# Fitting a nanobody to PqqD

The surface this nanobody covers on coenzyme PQQ synthesis protein D (PqqD), from Sphingomonadaceae, lies where a helix meets the edge of a strand. It combines hydrophobic side chains, exposed backbone and a few charges at the rim.

Target sequence: MIVRKQGDWLTASVGDEVLMMSADHGTYVGLNAVGARIWTLLDEIDDREDLCARLCEEFTVTPEVCAREVTMFLDALAAQGAIISEPSGGRSP

Starting nanobody: QLQLVESGGGLVQAGGSMRLSCAASRNIRLYILGWHRQAPGKQRELVAKIIGEDTDYADSVKGRFTISRDNTKNTVYLQMNSLKVEDTAVYYCAARLPGFTELYWGQGTQVTVSS

Here is the predicted structure of the unmutated complex.
């Protein structure tokens, strides 16, 4: 699955957390340290499995917990209009 | 935005059982859900949480309490067995999205365990 940021979001750092505000939707969301890190990593990584792998390296969590929580977070971001998801093309050589 | 309403509390004798319910105002599939309690004069403490289907419990309730969820009813439950007087507290339902700071609380339901 390929994930990309979308929308016009204004962000401000508050410690290791991030406050995001959408001009498009008139809403705001707060991201904790893990959520803020994922948001930053989306500038470098657009594949969900690669994102989970990086986060497992950076945080002490099992791959199963990481995959579930990252998926839940990305789905919540998509519901806020902050990302868009698309299939990665379906096969590898 | 997310509203949580607890029910099922009341008076129960030690050794008894009780089930608490927490109804959510919207779909809970993406939420980490939990039960906390606050006894008189004590700090609010986590009792149980559920992430997807994975559960975690405070040591004081392991083997006696079970958290579960029904995503089709937007409801989370706490089954409490082998109740003790020290389980007397106000029990609060809580919900949070992974990676987000906002934490939602219910109003609480009183559980009183008499000897």
């Amino acid at each position: 699955m390929i994930v990309r940021k979308q929308g016009d979001w204004l962000t401000a750092s508050v410690g290791d957390e991030v406050l995001m505000m959408s001009a498009d939707h008139g809403t705001y969301v707060g991201l904790n340290a893990v959520g803020a890190r994922i948001w930053t990593l989306l500038d470098e990584i657009d594949d969900r499995e690669d994102l989970c792998a990086r986060l497992c390296e950076e945080f002490t969590v099992t791959p199963e917990v990481c995959a579930r929580e990252v998926t839940m977070f990305l789905d919540a971001l998509a519901a806020q209009g902050a990302i868009i998801s698309e299939p990665s093309g379906g096969r590898s050589p | 935005q997310l509203q949580l309403v607890e029910s099922g509390g009341g008076l129960v004798q030690a050794g008894g059982s009780m089930r608490l319910s927490c109804a959510a105002s919207r779909n809970i599939r993406l939420y980490i859900l939990g039960w906390h309690r606050q006894a008189p004069g004590k700090q609010r403490e986590l009792v149980a949480k559920i992430i997807g289907e994975d559960t975690d419990y405070a040591d004081s309730v392991k083997g006696r309490f079970t958290i579960s969820r029904d995503n089709t009813k937007n409801t989370v439950y706490l089954q409490m067995n082998s109740l003790k007087v020290e389980d007397t507290a106000v029990y609060y339902c809580a919900a949070r999205l992974p990676g987000f700071t906002e934490l939602y609380w219910g109003q609480g339901t009183q559980v009183t365990v008499s000897s």

Residues are numbered sequentially along each chain, without an antibody numbering scheme. The binder's CDR3 loop runs along target V29 to N32 and reaches the helix around F73, while CDR1 meets M72, D75 and A76, and CDR2 faces R68. Every structure and binding outcome here comes from computation, and none is measured.

Each trial edits the baseline, meaning the best design so far, and its edits carry forward only if they improve on it.

## 1. Position 98

Q: Binder P98 in CDR3 rests against target M72. What does P to K at position 98 do?

A: Computed binding goes down. The variant has no reliable pose, but lysine may sacrifice the loop rigidity that proline provides.

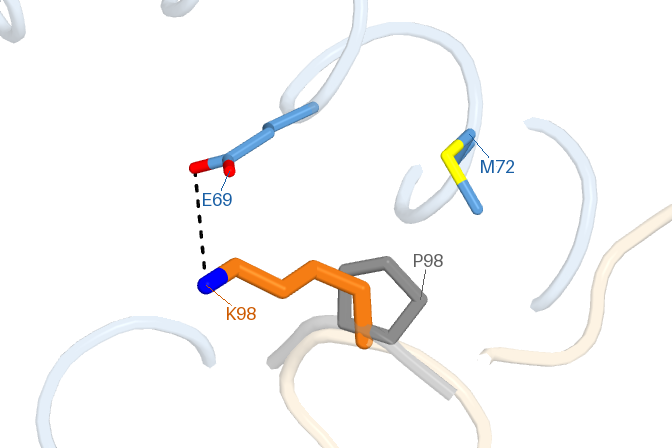
P to K at position 98 near target E69 and M72, with the old side chain gray, the new one orange and target residues blue. Throughout, dashed lines are the polar contacts of just the one model drawn; some don't hold up in repeat predictions, and the text doesn't count them.

## 2. Positions 32, 54 and 100

Q: Binder I32 grazes target M72, D54 forms a salt bridge with R68, and F100 nestles among V29, L31, F73, A76 and L77. What follows from I to F at position 32, D to F at position 54 and F to N at position 100?

A: The set is expected to reduce affinity sharply. No dependable pose emerges, though losing a charge pair and putting polar asparagine in a hydrophobic patch could both hurt.

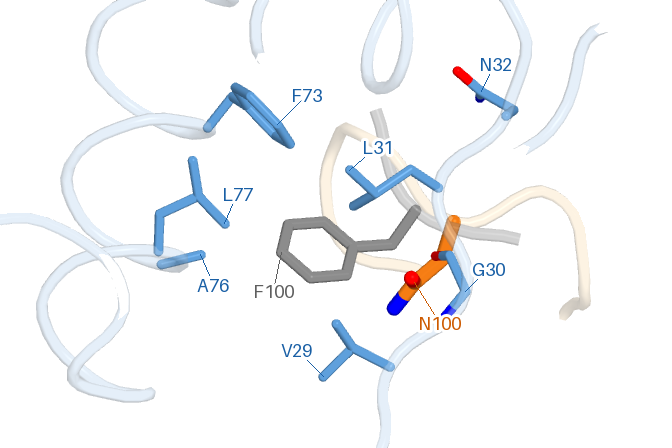
F to N at position 100, overlaid on the baseline pose near target V29, F73 and L77.

## 3. Position 51

Q: Binder I51 in CDR2 leans on target R68. Does I to V at position 51 matter?

A: Computed binding holds about steady, so the edit is not kept. Valine touches target E69 instead, suggesting that a slightly smaller hydrophobic residue serves equally well.

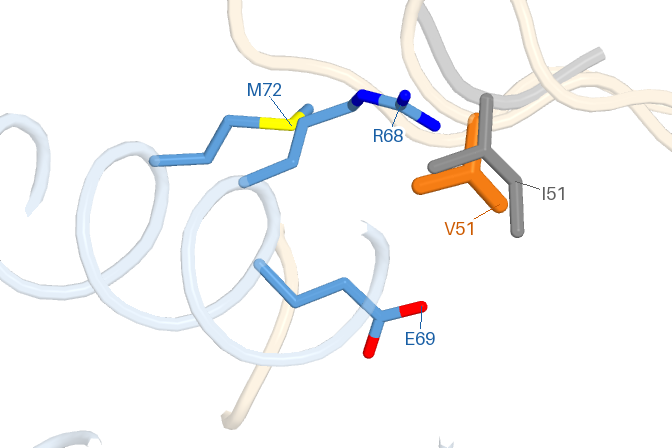
I to V at position 51 beside target R68, E69 and M72.

## 4. Positions 51, 54 and 101

Q: Binder I51 and D54 contact target R68, while T101 touches E17, L31 and N32 and hydrogen-bonds to G30. What about I to Y at position 51, D to E at position 54 and T to L at position 101?

A: Together they lower computed binding and leave the pose uncertain. Tyrosine's bulk or the loss of threonine's hydroxyl might be responsible.

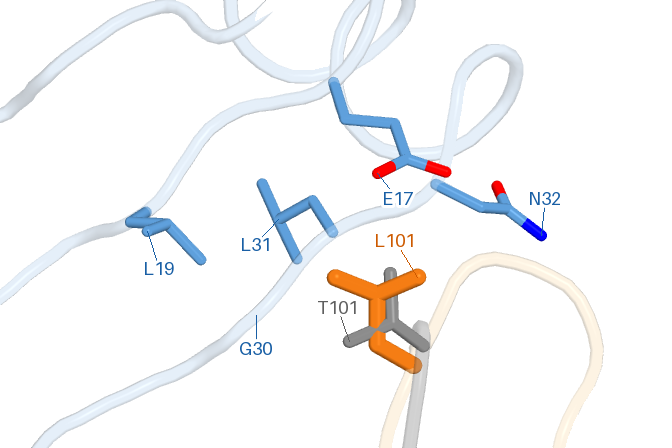
T to L at position 101 near target E17, G30 and N32.

## 5. Positions 29, 51 and 96

Q: Binder R29 brushes target M72 and D75, I51 meets R68, and R96 only just reaches N32. How do R to H at position 29, I to Q at position 51 and R to S at position 96 fare?

A: They are expected to reduce affinity. With no trustworthy pose, contacts cannot tell us why.

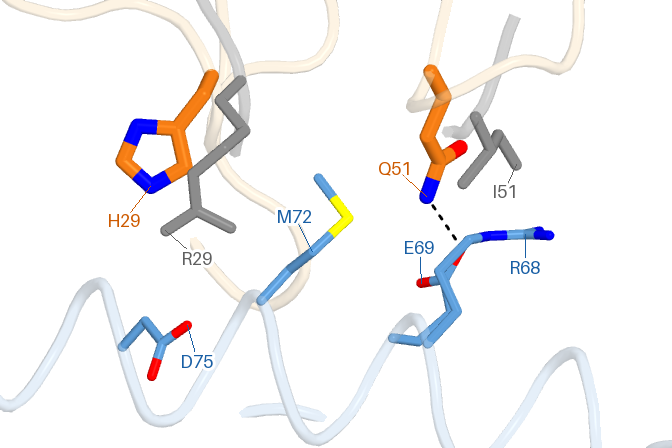
I to Q at position 51 and R to H at position 29, with target R68, E69, M72 and D75.

## 6. Positions 52, 54 and 100

Q: Binder G52 skims target R68, D54 pairs with that arginine, and F100 occupies the hydrophobic patch around F73. What comes of G to A at position 52, D to E at position 54 and F to M at position 100?

A: Computed binding is essentially unchanged, and the baseline stays. Alanine contacts target R68, glutamate preserves the salt bridge, and methionine covers most of the patch. Binder P98 gains target F73 while T101 loses its side-chain hydrogen bond to G30, so small gains and losses may cancel.

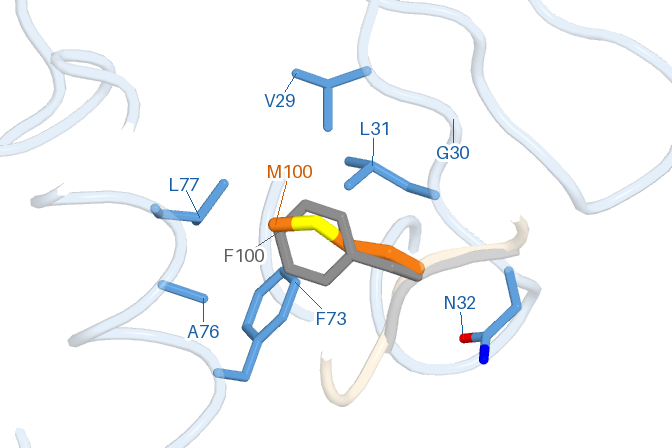
F to M at position 100 among target V29, L31, F73, A76 and L77.

## 7. Positions 54, 100 and 101

Q: Binder D54 pairs with target R68, F100 fills the hydrophobic patch, and T101 bonds to G30. What happens with D to F at position 54, F to T at position 100 and T to Q at position 101?

A: Computed binding falls steeply, and the binder cannot be placed reliably. As in trial 2, the salt bridge and a large hydrophobic side chain go together, so either loss could matter.

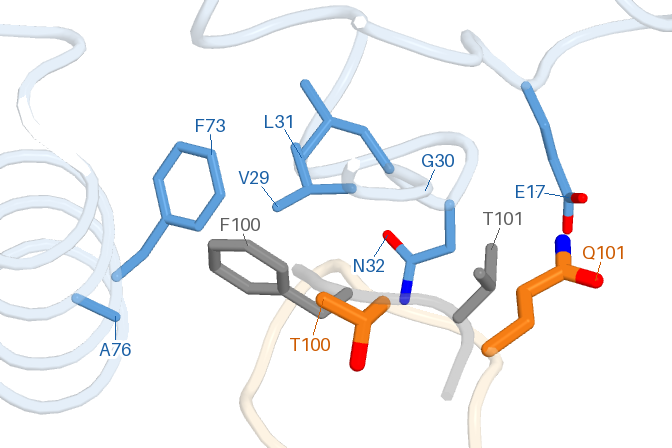
F to T at position 100 and T to Q at position 101, overlaid on the baseline pose near target E17, G30 and F73.

## 8. Position 100

Q: Binder F100 contacts target V29, L31, F73, A76 and L77. What does F to M at position 100 do alone?

A: Predicted affinity stays level, and the edit is set aside. Methionine keeps all those partners except L31, and binder P98 picks up target F73. The patch appears to accept a large hydrophobic residue without requiring a ring.

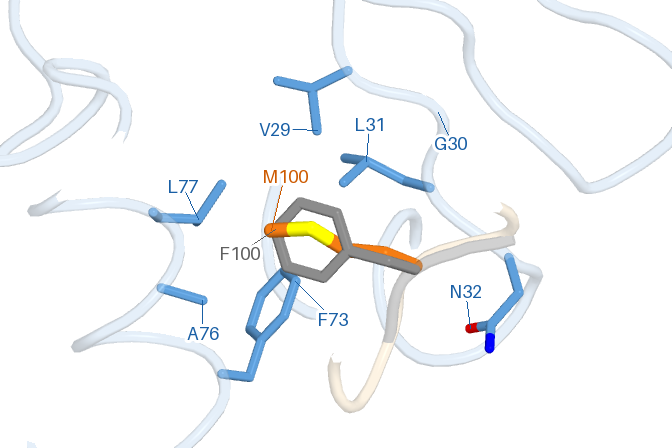
F to M at position 100 facing target V29, L31, F73, A76 and L77.

## 9. Position 31

Q: Binder Y31 in CDR1 makes only glancing contact with target M72. What is the effect of Y to V at position 31?

A: The edit is expected to reduce affinity, and no clear pose results. So faint a contact does not explain the loss; perhaps tyrosine supports the binder's own loops.

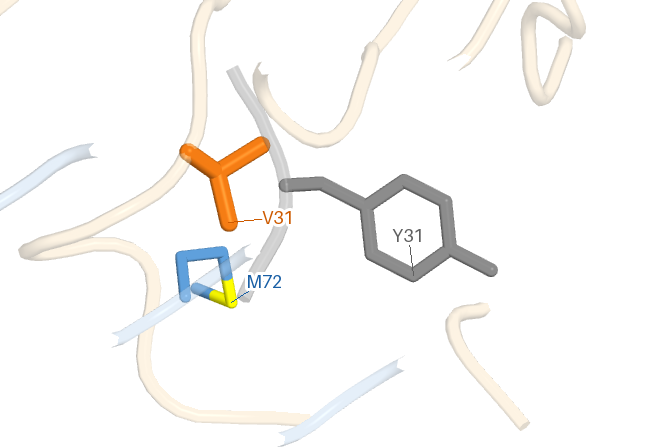
Y to V at position 31 near target M72.

## 10. Position 52

Q: Binder G52 lies just within reach of target R68. How does G to D at position 52 turn out?

A: Computed binding hardly moves, so the starting design remains the baseline. Aspartate lies against R68 without forming a salt bridge, and binder L30 loses target A76, which may offset any gain.

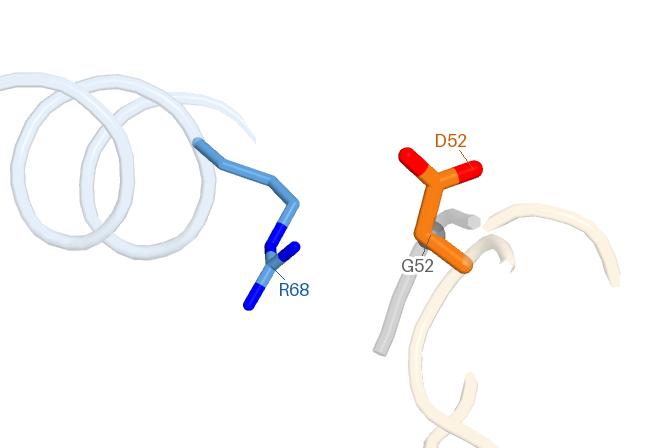
G to D at position 52 beside target R68.

## 11. Positions 51, 99 and 100

Q: Binder I51 touches target R68, G99 shares a backbone hydrogen bond with N32, and F100 sits in the hydrophobic patch. What results from I to W at position 51, G to S at position 99 and F to N at position 100?

A: Computed binding drops a long way, with no credible pose. Each trial so far with a polar residue at position 100 shows a large loss, which suggests a mismatch with the patch, although other edits always accompany it.

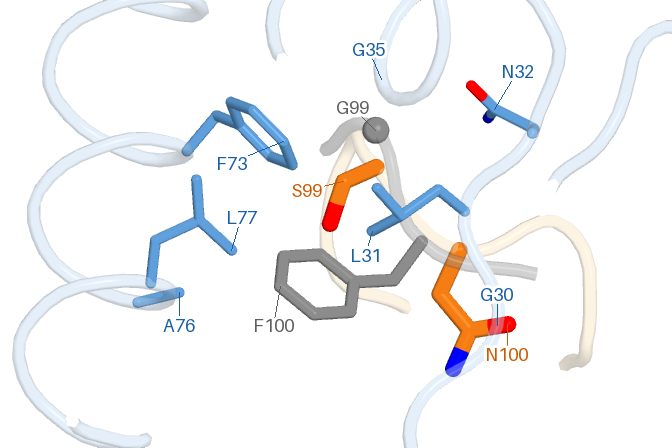
G to S at position 99 and F to N at position 100, overlaid on the baseline pose near target N32, G35 and F73.

## 12. Positions 52, 99 and 100

Q: Binder G52 grazes target R68, G99 bonds to the backbone of N32, and F100 covers the patch around F73. What do G to E at position 52, G to F at position 99 and F to M at position 100 bring?

A: Computed binding goes up greatly, and this variant becomes the baseline. F99 keeps the backbone bond and reaches target V34, I38, E69, V70 and F73. Binder E52 lies against target R68 and M72, and M100 holds V29, F73 and L77. Elsewhere, binder P98 gains target E69, and T101 loses its side-chain hydrogen bond.

Filling a largely hydrophobic pocket that glycine cannot reach is a plausible explanation. Methionine alone is neutral, but neither of the other edits is tested separately, so the gain belongs to the set.

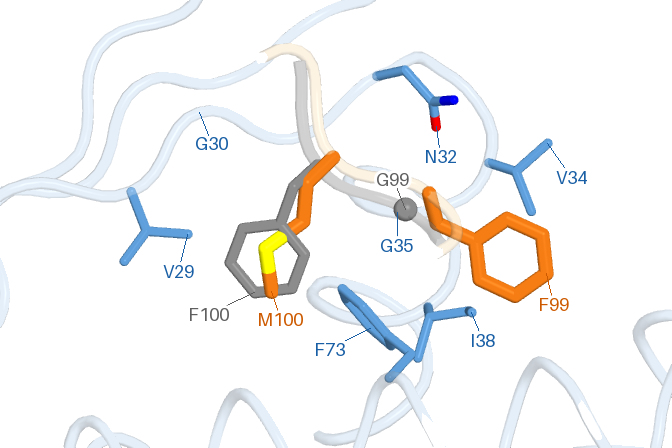
G to F at position 99 and F to M at position 100, with target V29, N32, V34, I38 and F73.

## 13. Position 30

Q: In the new baseline, binder L30 rests on target D75 and A76. What does L to S at position 30 change?

A: It is expected to reduce affinity. Serine only brushes target M72, and binder E52, D54 and T101 also lose contacts. Leucine's bulk probably helps seat the binder on the helix.

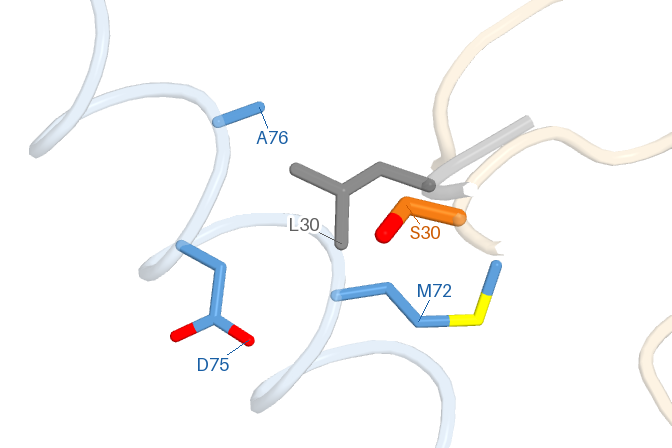
L to S at position 30 near target M72, D75 and A76.

## 14. Position 51

Q: Binder I51 now contacts both R68 and M72 of the target. How does I to E at position 51 fare?

A: Computed binding goes down sharply. Glutamate forms a salt bridge with target R68, but loses M72 and sits close to the negative E69. Repulsion and lost hydrophobic contact likely outweigh the new charge pair.

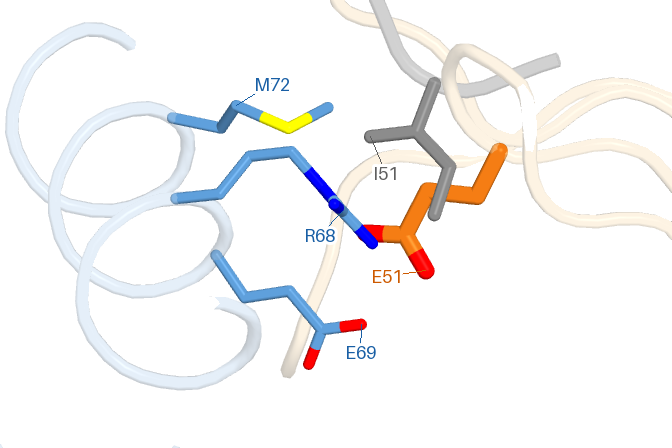
I to E at position 51 beside target R68, E69 and M72.

## 15. Positions 51, 97 and 101

Q: Binder I51 meets target R68 and M72, L97 touches A76, and T101 lies along E17 and G30 to N32. What about I to T at position 51, L to I at position 97 and T to A at position 101?

A: Computed binding declines. T51 has no lasting target contact, and its neighbors E52 and D54 lose packing against target R68. Binder I97 retains A76, while A101 keeps the backbone bond but gives up E17 and N32. The smaller side chains may loosen both loops' fit.

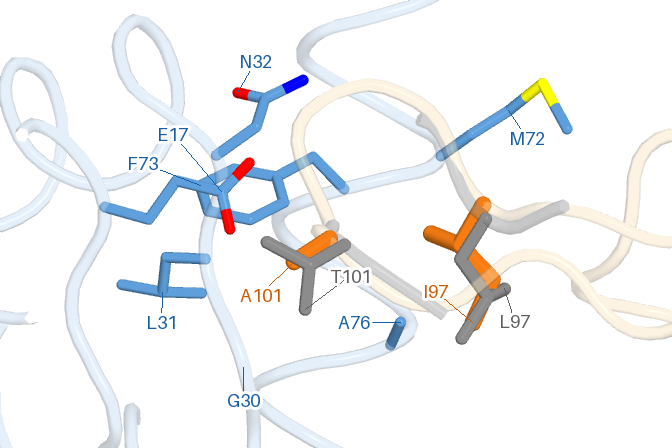
T to A at position 101 and L to I at position 97, with target E17, G30, N32 and A76.

## 16. Positions 30, 54 and 100

Q: Binder L30 touches target D75 and A76, D54 pairs with R68, and M100 contacts V29, F73 and L77. What follows from L to Q at position 30, D to F at position 54 and M to L at position 100?

A: The combination is expected to reduce affinity. Glutamine merely skims target M72, phenylalanine lies on E64, V65 and R68 with no salt bridge, and leucine retains only F73. New contacts from binder I32 and I51 apparently fail to compensate.

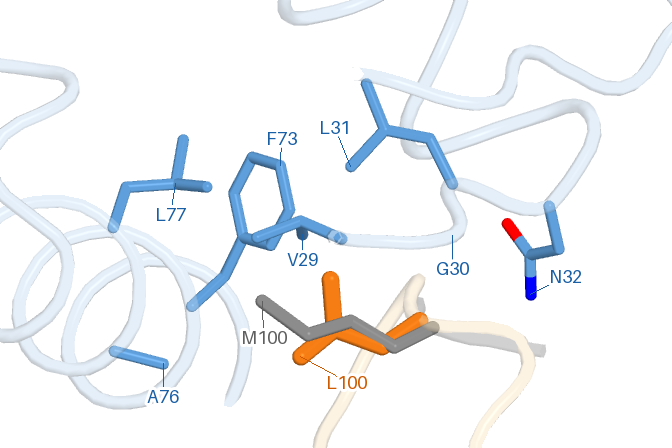
M to L at position 100 near target V29, F73 and L77.

## 17. Position 102

Q: Binder E102 in CDR3 has only marginal contact with target Y28. What does E to R at position 102 do?

A: It is expected to enhance affinity, and it joins the baseline. Arginine makes no persistent target contact, and binder T101 loses target E17, so contacts do not explain the gain. Longer-range electrostatics or a change in loop shape might.

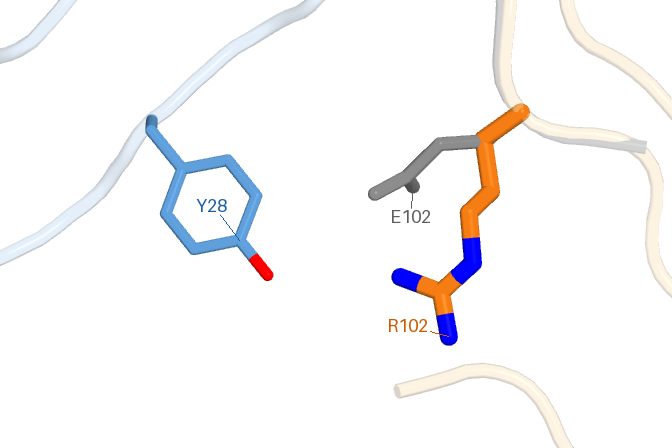
E to R at position 102 near target Y28.

## What PqqD wants from a binder

The best design comes from trial 17, with computed binding far above that of the start. It carries G to E at position 52, G to F at position 99, F to M at position 100 and E to R at position 102.

Final nanobody: QLQLVESGGGLVQAGGSMRLSCAASRNIRLYILGWHRQAPGKQRELVAKIIEEDTDYADSVKGRFTISRDNTKNTVYLQMNSLKVEDTAVYYCAARLPFMTRLYWGQGTQVTVSS

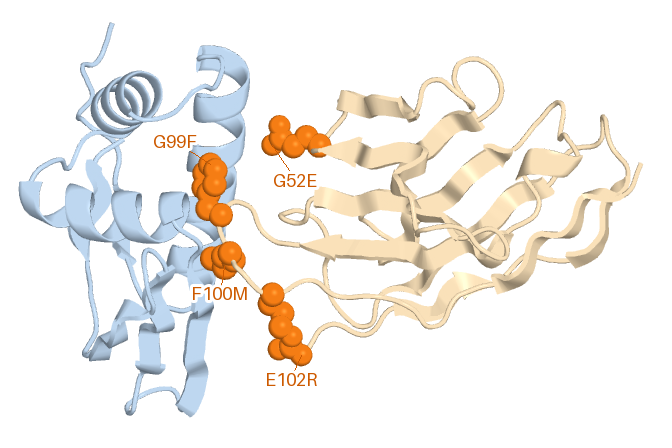
The final complex, with the target pale blue, the binder pale orange and side chains that differ from the start as orange spheres.

The predictions favor a CDR3 that combines backbone pairing with hydrophobic packing. Binder positions 99 and 101 hydrogen-bond to target N32 and G30. In the best model, phenylalanine at 99 fills the pocket by target V34, I38, V70 and F73, while position 100 takes a large hydrophobic residue, with methionine and phenylalanine comparable where tested directly. Proline is preferred to lysine at 98, and arginine to glutamate at 102. Threonine stays at 101, though its replacements appear only alongside other edits.

Along the target helix, the predictions favor leucine at binder position 30, tyrosine at 31 and a branched hydrophobic residue at 51. An acidic residue at 54 pairs with target R68, and glutamate at 52 adds packing as part of the improved set.

They argue against serine at 30, valine at 31 and, with less certainty because the edits are combined, polar residues at 100. They also strongly disfavor glutamate at 51, where a charge that attracts target R68 must face E69 as well.